An isoleucine on one helix of a mycobacterial DUF732 domain-containing protein offers its branched, nonpolar side chain to a binder. The binder here is a nanobody of 123 residues, numbered sequentially along its chain, as is the target. Nothing that follows has been measured: structures and outcomes alike are computed.

Target: MFHFVTTIKGAAIALAVSGIAATALGNTASAHADESTYLSLVHSRDIAAPDPTLISLGYQVCADARAHTPKDNTVQTIDQQAQISDPIEAMFVYNAALINLCPGVQPGP

Starting nanobody: QVQLVESGGGLVQAGGSLRLSCAASGRPLSTDDVAWFRQAPGKEREFVAAVDTDGSTDYADSVKGRFTISRDNAKNTVFLQMNSLKPEDTAVYYCAALLPGFSVRIVKLYDYWGQGTQVTVSS

Here is the predicted structure of the unmutated complex.
């Protein structure tokens, strides 16, 4: 009669702690270190898109490259969402993201 | 739209010289970092030399002192003077262009490439 309450509470806490903390901290710290350099490079090109849009597009480059999405498709997405009409400027954003947000990832075909 | 065309390759004896040209159309090379890369059969494409928009140069250790990169913005052309050629310099030589802001040695970032010109150095 004395131990039935403690057993249930201990099992639930152990499952919640192991799933959340380890995964989130490892990835977030690395990504934050590279965002400053990425934005600094893109700002050097007079690209007017807001920083949250540029960051979202930068991680889209990384996701697309990992998925083997053709580079030209991702560059076209950057053109459209950052309102860049010159493809060479969207290509610059692609390269800046690849180097600074996911440096081990190869560009899409 | 940038188009790059290499010329000046050929067969030369060891110790000889060649001068490669990379002529551009569609945009001025004065706005770009320009590099030469080379690829020998069965090997990866490797960095050779680069000249940035300010005229600063960078060379692979294997060619330093023997090769000279230069640009002529009035002709929209970049040159690679290759002296004291060795059989290990045998490769297809490519020029490529990149907007400034990145390391000139990173091959995967170059968006505009020429078709390449063959250099063969016989012993």
């Amino acid at each position: 009669m004395f131990h039935f309450v403690t057993t249930i509470k201990g099992a639930a806490i152990a499952l919640a702690v192991s799933g959340i903390a380890a995964t989130a901290l490892g990835n977030t710290a690395s990504a934050h270190a590279d965002e400053s350099t990425y934005l600094s490079l893109v700002h050097s090109r007079d690209i007017a898109a807001p920083d949250p849009t540029l960051i979202s597009l930068g991680y889209q480059v990384c996701a697309d490259a990992r998925a083997h999405t053709p580079k030209d498709n991702t560059v076209q997405t950057i053109d459209q969402q950052a309102q860049i009409s010159d493809p060479i400027e969207a290509m610059f954003v692609y390269n800046a993201a690849l180097i600074n947000l996911c440096p081990g990832v190869q560009p899409g075909p | 739209q940038v188009q790059l065309v290499e010329s000046g390759g050929g067969l030369v004896q060891a110790g000889g010289s060649l001068r490669l040209s990379c002529a551009a159309s569609g945009r001025p090379l004065s706005t770009d970092d320009v590099a030469w890369f080379r690829q020998a059969p069965g090997k990866e494409r490797e960095f050779v030399a680069a000249v940035d928009t300010d005229g600063s140069t960078d060379y692979a250790d294997s060619v330093k002192g023997r090769f000279t990169i230069s640009r002529d913005n009035a002709k929209n052309t970049v040159f690679l003077q290759m002296n004291s050629l060795k059989p290990e310099d045998t490769a297809v030589y490519y020029c490529a262009a990149l907007l400034p802001g990145f390391s000139v040695r990173i091959v995967k970032l170059y968006d505009y490439w020429g078709q390449g010109t063959q250099v063969t150095v016989s012993s």

That isoleucine is Ile88, and the nanobody's Arg27, Leu99 and Tyr112 all lean on it. Arg27 belongs to CDR1, while the other starting contacts come from CDR3. These extend over the target's helical Met91, Phe92, Asn95, Ala96 and Ile99 to a loop bearing Val105 and Pro107, and include a salt bridge from the binder's Asp111 to the target's Lys71.

The first variant changes Pro100 to Gly in CDR3, where the proline grazes the target's Phe92. Following this mutation, the binder is predicted to bind far less tightly than the starting design, which is retained. No reliable binding arrangement emerges. So slight a contact hardly explains the loss; more likely, proline's ring restrains the loop in a way that flexible glycine cannot.

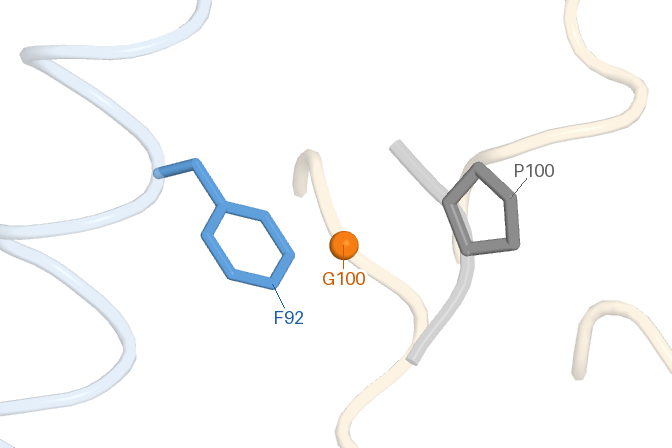
Pro100 to Gly beside the target's Phe92, with the old side chain gray, the new one orange and target residues blue. Dashes in these pictures mark polar contacts in a single prediction; only those that persist from model to model count as bonds in the text.

Two CDR3 mutations come together, Val104 to Thr and Lys108 to Tyr. Val104 has no lasting contact, while Lys108 rests on the target's Pro107 and hydrogen-bonds to the backbone of Val105. Grafting the pair onto the starting design greatly improves its predicted grip, and both are carried forward. Thr104 stays clear of the target, but Tyr108 lies against its Leu98, Gln106 and Pro107. A broad ring plausibly gains more here than the hydrogen bond was worth, although the pair shares the credit.

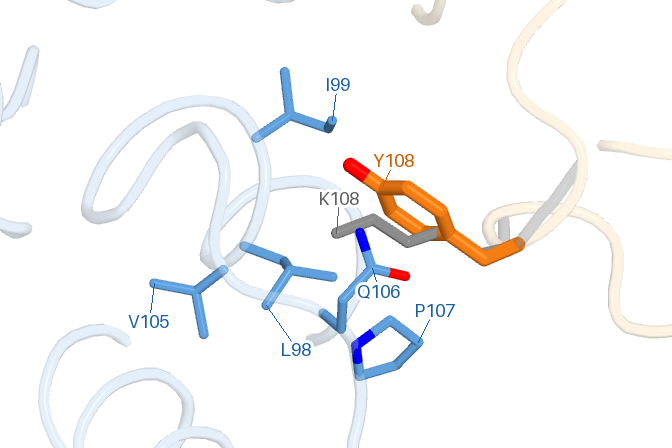
Lys108 to Tyr near target Leu98, Ile99, Val105, Gln106 and Pro107, with the old binder laid onto the new pose.

In CDR3, the binder's own Leu98, which just brushes the target's Asn95, becomes Phe. It seems from the prediction that this variant binds far less strongly than the best design so far, so leucine stays. The complex cannot be modelled with confidence. The larger ring may be hard to accommodate in this setting, but the contacts give no explanation.

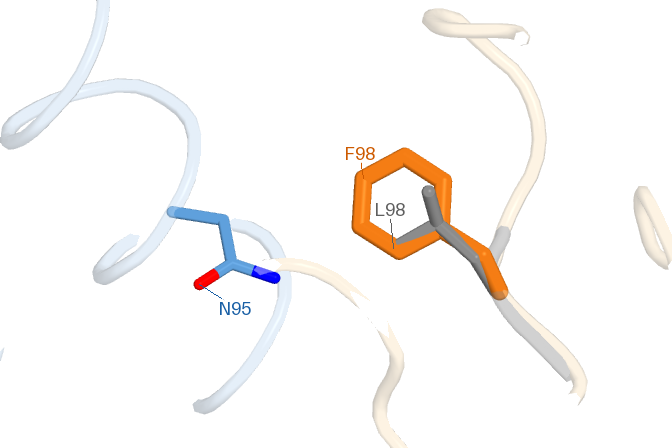
Binder Leu98 to Phe near target Asn95, with the variant laid onto the earlier design's pose.

Tyr112 to Ile alters a CDR3 residue that lies against the target's Ile88 and Met91. Relative to the best design so far, the mutation makes the nanobody a much poorer binder in the model, and it is dropped. No dependable pose is found. Isoleucine is nonpolar, but probably lacks the reach and flat face needed to span both residues.

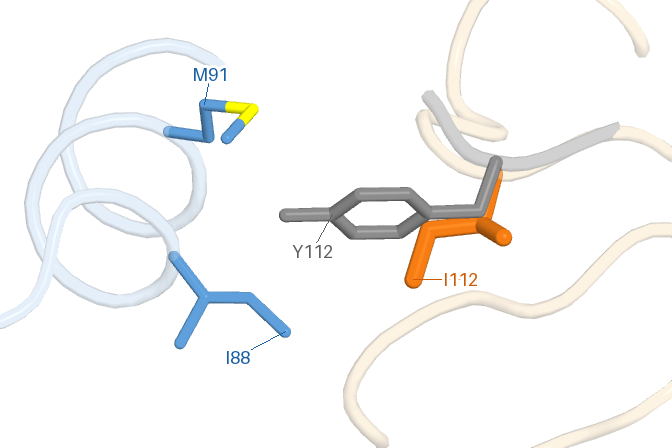
Tyr112 to Ile by target Ile88 and Met91, with the variant laid onto the earlier design's pose.

Ser103, a CDR3 residue without a stable partner on the target, becomes Asn. Following this mutation, the nanobody is expected to bind about as tightly as the best design so far, which stands. Asparagine finds no partner either, so exchanging these small polar groups apparently matters little.

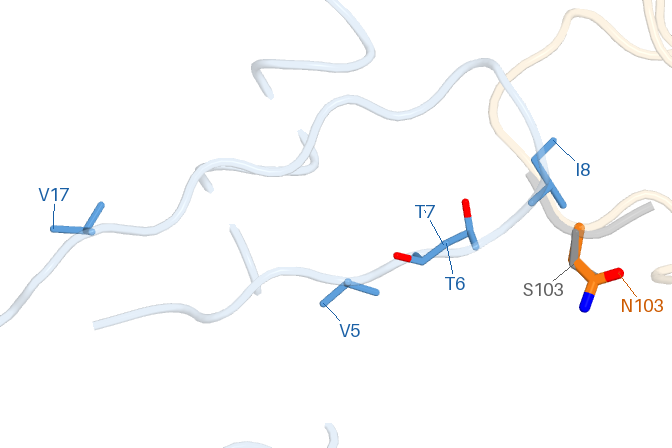
Ser103 to Asn, shown with target Val5, Thr6, Thr7, Ile8 and Val17.

The next variant combines Ser56 to Arg in CDR2 with Pro100 to Val. The serine makes no consistent contact, and the proline lightly touches the target's Phe92. Grafting both onto the best design so far greatly loosens its predicted grip, and neither is kept. The binder has no trustworthy placement. As with glycine, losing proline's backbone restraint is a plausible cause, though the arginine may contribute.

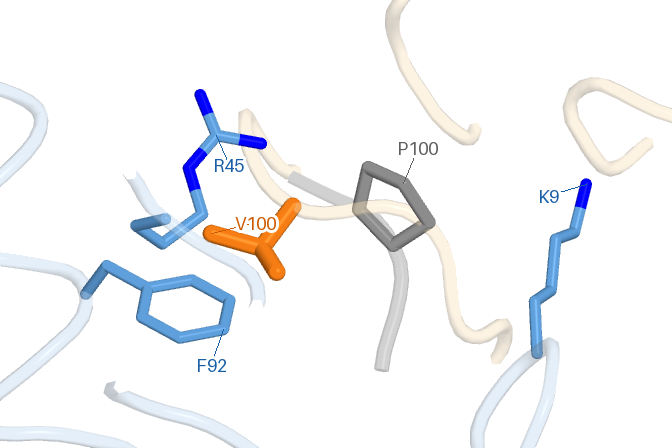
Pro100 to Val with target Lys9, Arg45 and Phe92, the variant laid onto the earlier design's pose.

Ser56 to Ile is paired with Phe102 to Leu. While the serine sits free of the target, Phe102 in CDR3 covers its Phe92, Asn95 and Ala96. This variant appears, by computation, to bind far less strongly than the best design so far and is discarded. Its position on the target is uncertain. Leucine may cover the helix less well than an aromatic ring, but the two mutations cannot be separated.

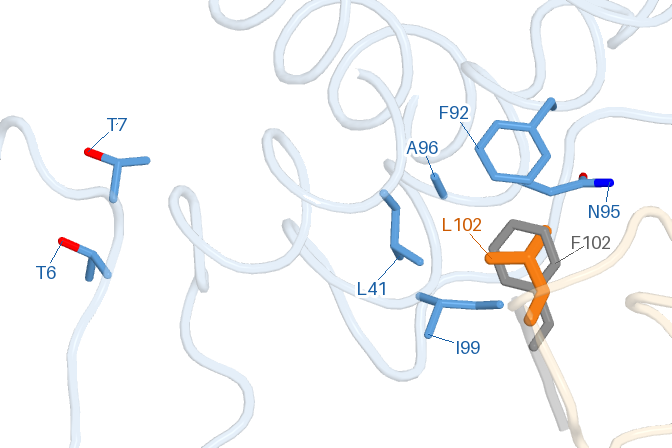
Phe102 to Leu, shown with target Thr6, Thr7, Leu41, Phe92, Asn95, Ala96 and Ile99.

Ser56 to Asn changes the same noncontacting CDR2 residue on its own. Relative to the best design so far, it yields a roughly equivalent binder in the prediction, and serine remains. The amide forms no lasting contact, as befits a position outside the interface.

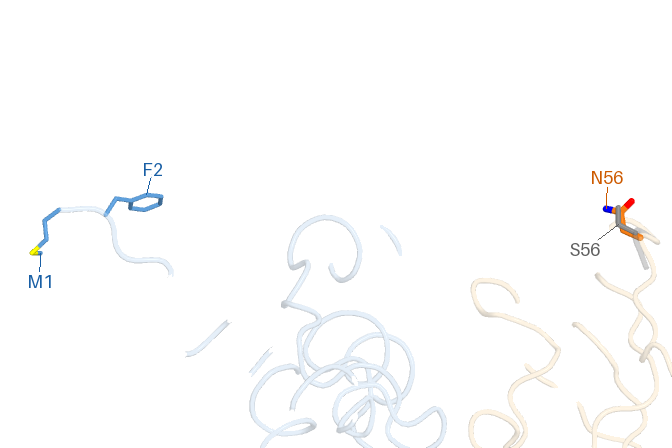
Ser56 to Asn, shown with target Met1 and Phe2.

The binder's Leu98 becomes Gln while Tyr108 returns to Lys. The leucine skims the target's Asn95, and the tyrosine rests on the target's Leu98, Gln106 and Pro107. Following these mutations, the nanobody is predicted to bind less tightly than the best design so far, so both are set aside. Gln98 holds no contact. Lys108 regains its hydrogen bond to Val105 and touches the target's Leu98 and Pro107, but the pose moves and the binder's Leu109 loses the target's Ile99. Poorer nonpolar packing is a likely cause, and either mutation could be responsible.

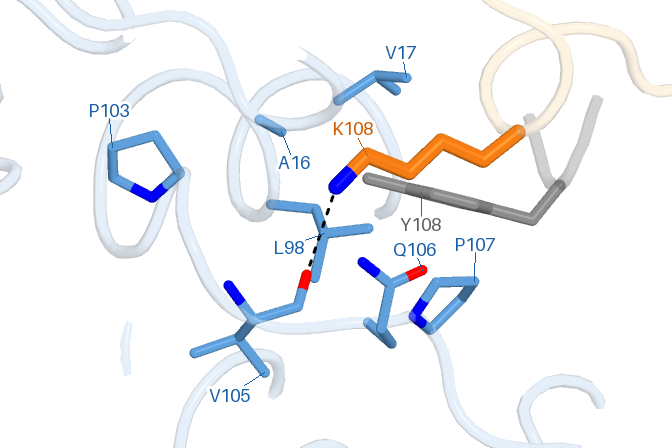
Tyr108 to Lys with target Ala16, Val17, Leu98, Pro103, Val105, Gln106 and Pro107.

Ser56 to Thr adds a methyl group to a side chain that does not engage the target. Grafting it onto the best design so far leaves the modelled grip essentially unchanged, and it is not adopted. Threonine also goes unpartnered, suggesting that small polar residues are interchangeable here.

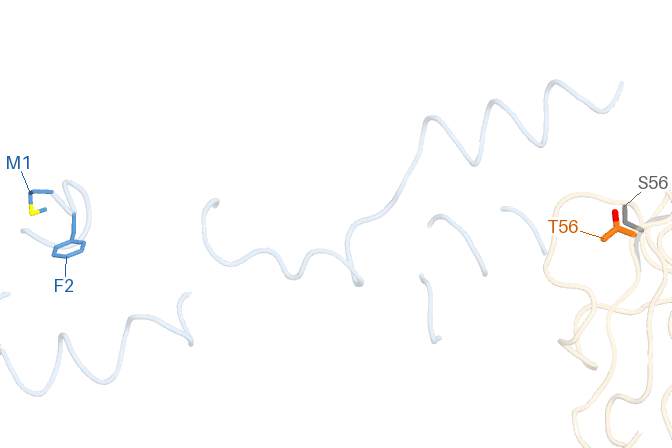
Ser56 to Thr, shown with target Met1 and Phe2.

In CDR1, Asp32 has no persistent contact with the target and is changed to Phe. The computation suggests that this variant binds more strongly, and it becomes the best design so far. Phe32 settles against the target's Ile88, the pose adjusts, and the binder's Arg27 gains a salt bridge to the target's Asp86. The ring probably helps bury the isoleucine, while removing a negative charge may ease the approach to Asp86.

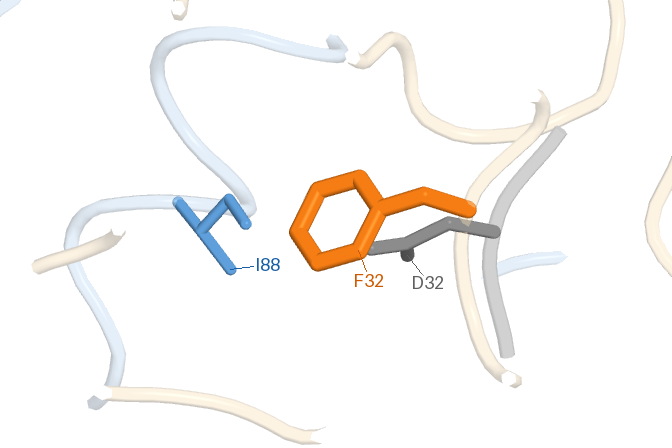
Asp32 to Phe beside target Ile88.

Asp52 to Ser in CDR2 accompanies Thr104 to Asn in CDR3. Both old residues make only glancing contact with the target's Lys9. Relative to the best design so far, the pair gives a binder of about equal predicted strength and is not kept. The pose shifts and neither new residue holds on to the target, so the touches on Lys9 seem dispensable.

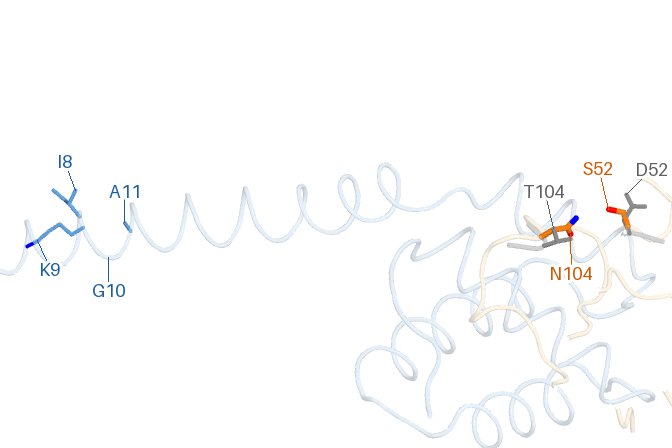
Asp52 to Ser and Thr104 to Asn, with target Ile8, Lys9, Gly10 and Ala11.

Within CDR1, Phe32 returns to Asp and Asp33 becomes Asn. The phenylalanine leans on the target's Ile88, whereas Asp33 has no steady partner. Following these mutations, the binder is expected to bind far less tightly than the best design so far, and both are dropped. Neither new residue engages the target, the pose changes, and the bridge from Arg27 to Asp86 disappears. Undoing the aromatic contact probably explains part of the loss, and Asn33 may add to it.

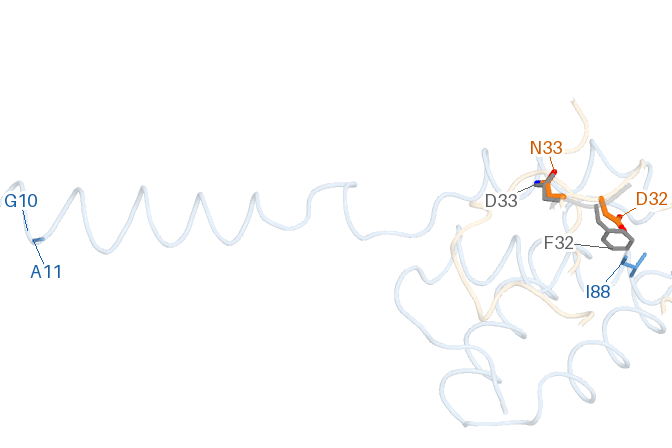
Phe32 to Asp and Asp33 to Asn, with target Gly10, Ala11 and Ile88.

The binder's Leu98, still just grazing the target's Asn95, is again changed to Phe, now in a design carrying Phe32. Grafting this mutation onto the best design so far improves its predicted grip, and it is carried forward. In a shifted pose, the ring nestles against the target's Ile88, Met91 and Phe92. Only position 32 distinguishes this variant from the earlier Phe98 variant, so Phe32 probably seats the nanobody in a way that lets the second ring reach this nonpolar patch.

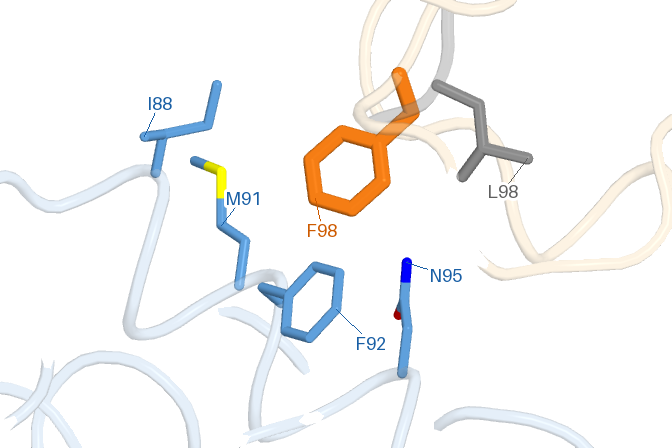
Binder Leu98 to Phe with target Ile88, Met91, Phe92 and Asn95.

Tyr108 to Ser shortens the CDR3 side chain lying on the target's Leu98, Gln106 and Pro107. It seems from the model that this variant binds far less strongly than the best design so far, and tyrosine stays. The pose moves; serine hydrogen-bonds to Gln106 and touches Pro107 but no longer reaches Leu98. This single mutation suggests that a small polar contact cannot replace the ring's broad packing.

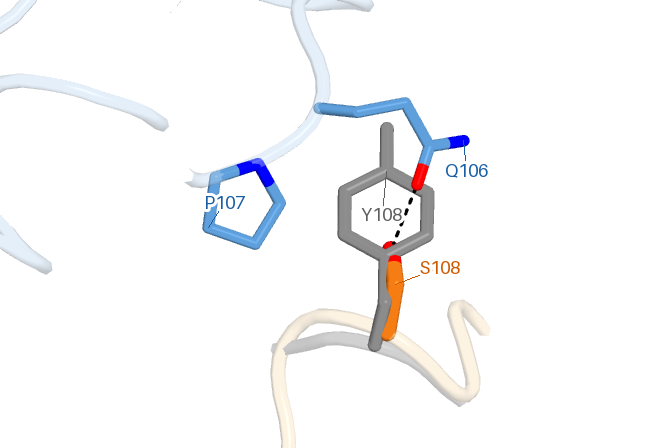
Tyr108 to Ser by target Gln106 and Pro107, with the old binder laid onto the new pose.

Another CDR3 variant joins Leu99 to Phe with Tyr108 to Gly. The leucine fits against the target's Arg45, Ile88 and Phe92, and the tyrosine against its Leu98, Gln106 and Pro107. Relative to the best design so far, the pair makes a much poorer predicted binder and is discarded. No convincing complex results. Given the serine variant, losing the tyrosine could suffice, so the effect of Phe99 is unresolved.

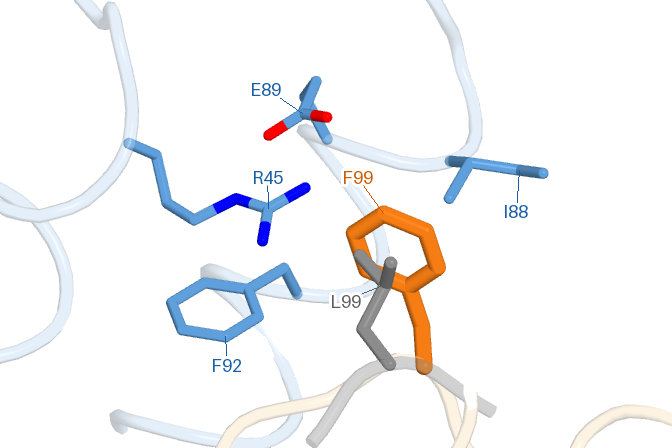
Leu99 to Phe with target Arg45, Ile88, Glu89 and Phe92.

The best design overall carries Asp32 to Phe, Leu98 to Phe, Val104 to Thr and Lys108 to Tyr. It is predicted to bind far better than the starting nanobody, with a confidently modelled interface.

Final nanobody: QVQLVESGGGLVQAGGSLRLSCAASGRPLSTFDVAWFRQAPGKEREFVAAVDTDGSTDYADSVKGRFTISRDNAKNTVFLQMNSLKPEDTAVYYCAAFLPGFSTRIVYLYDYWGQGTQVTVSS

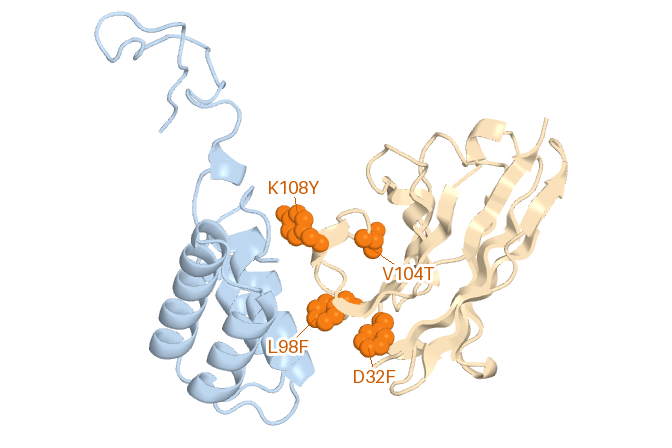
The whole final complex, with the target pale blue, the binder pale orange and side chains that differ from the start as orange spheres.

The predictions favor broad nonpolar coverage of the target's helical face and adjoining loop. Around the target's Ile88, Met91 and Phe92, this means the binder's Phe32, Tyr112 and Leu99, along with Phe98, which helps only when Phe32 is present. The binder's Phe102 continues the coverage over Phe92, Asn95, Ala96 and Ile99, and a large ring at binder position 108 suits the target's Leu98, Gln106 and Pro107.

Polar partners complete the modelled interface, though none is tested directly. The binder's Arg27 and framework Gln1 meet the target's Asp86, its Asp111 pairs with Lys71, and both Asp111 and the backbone of Leu109 hydrogen-bond to Asn95. Binder positions 52, 56, 103 and 104 tolerate the small polar replacements tried, without gain. The predictions argue against replacing Pro100, exchanging the rings at 108 or 112 for smaller side chains, or restoring an acid at 32, and, less certainly, against giving up Phe102.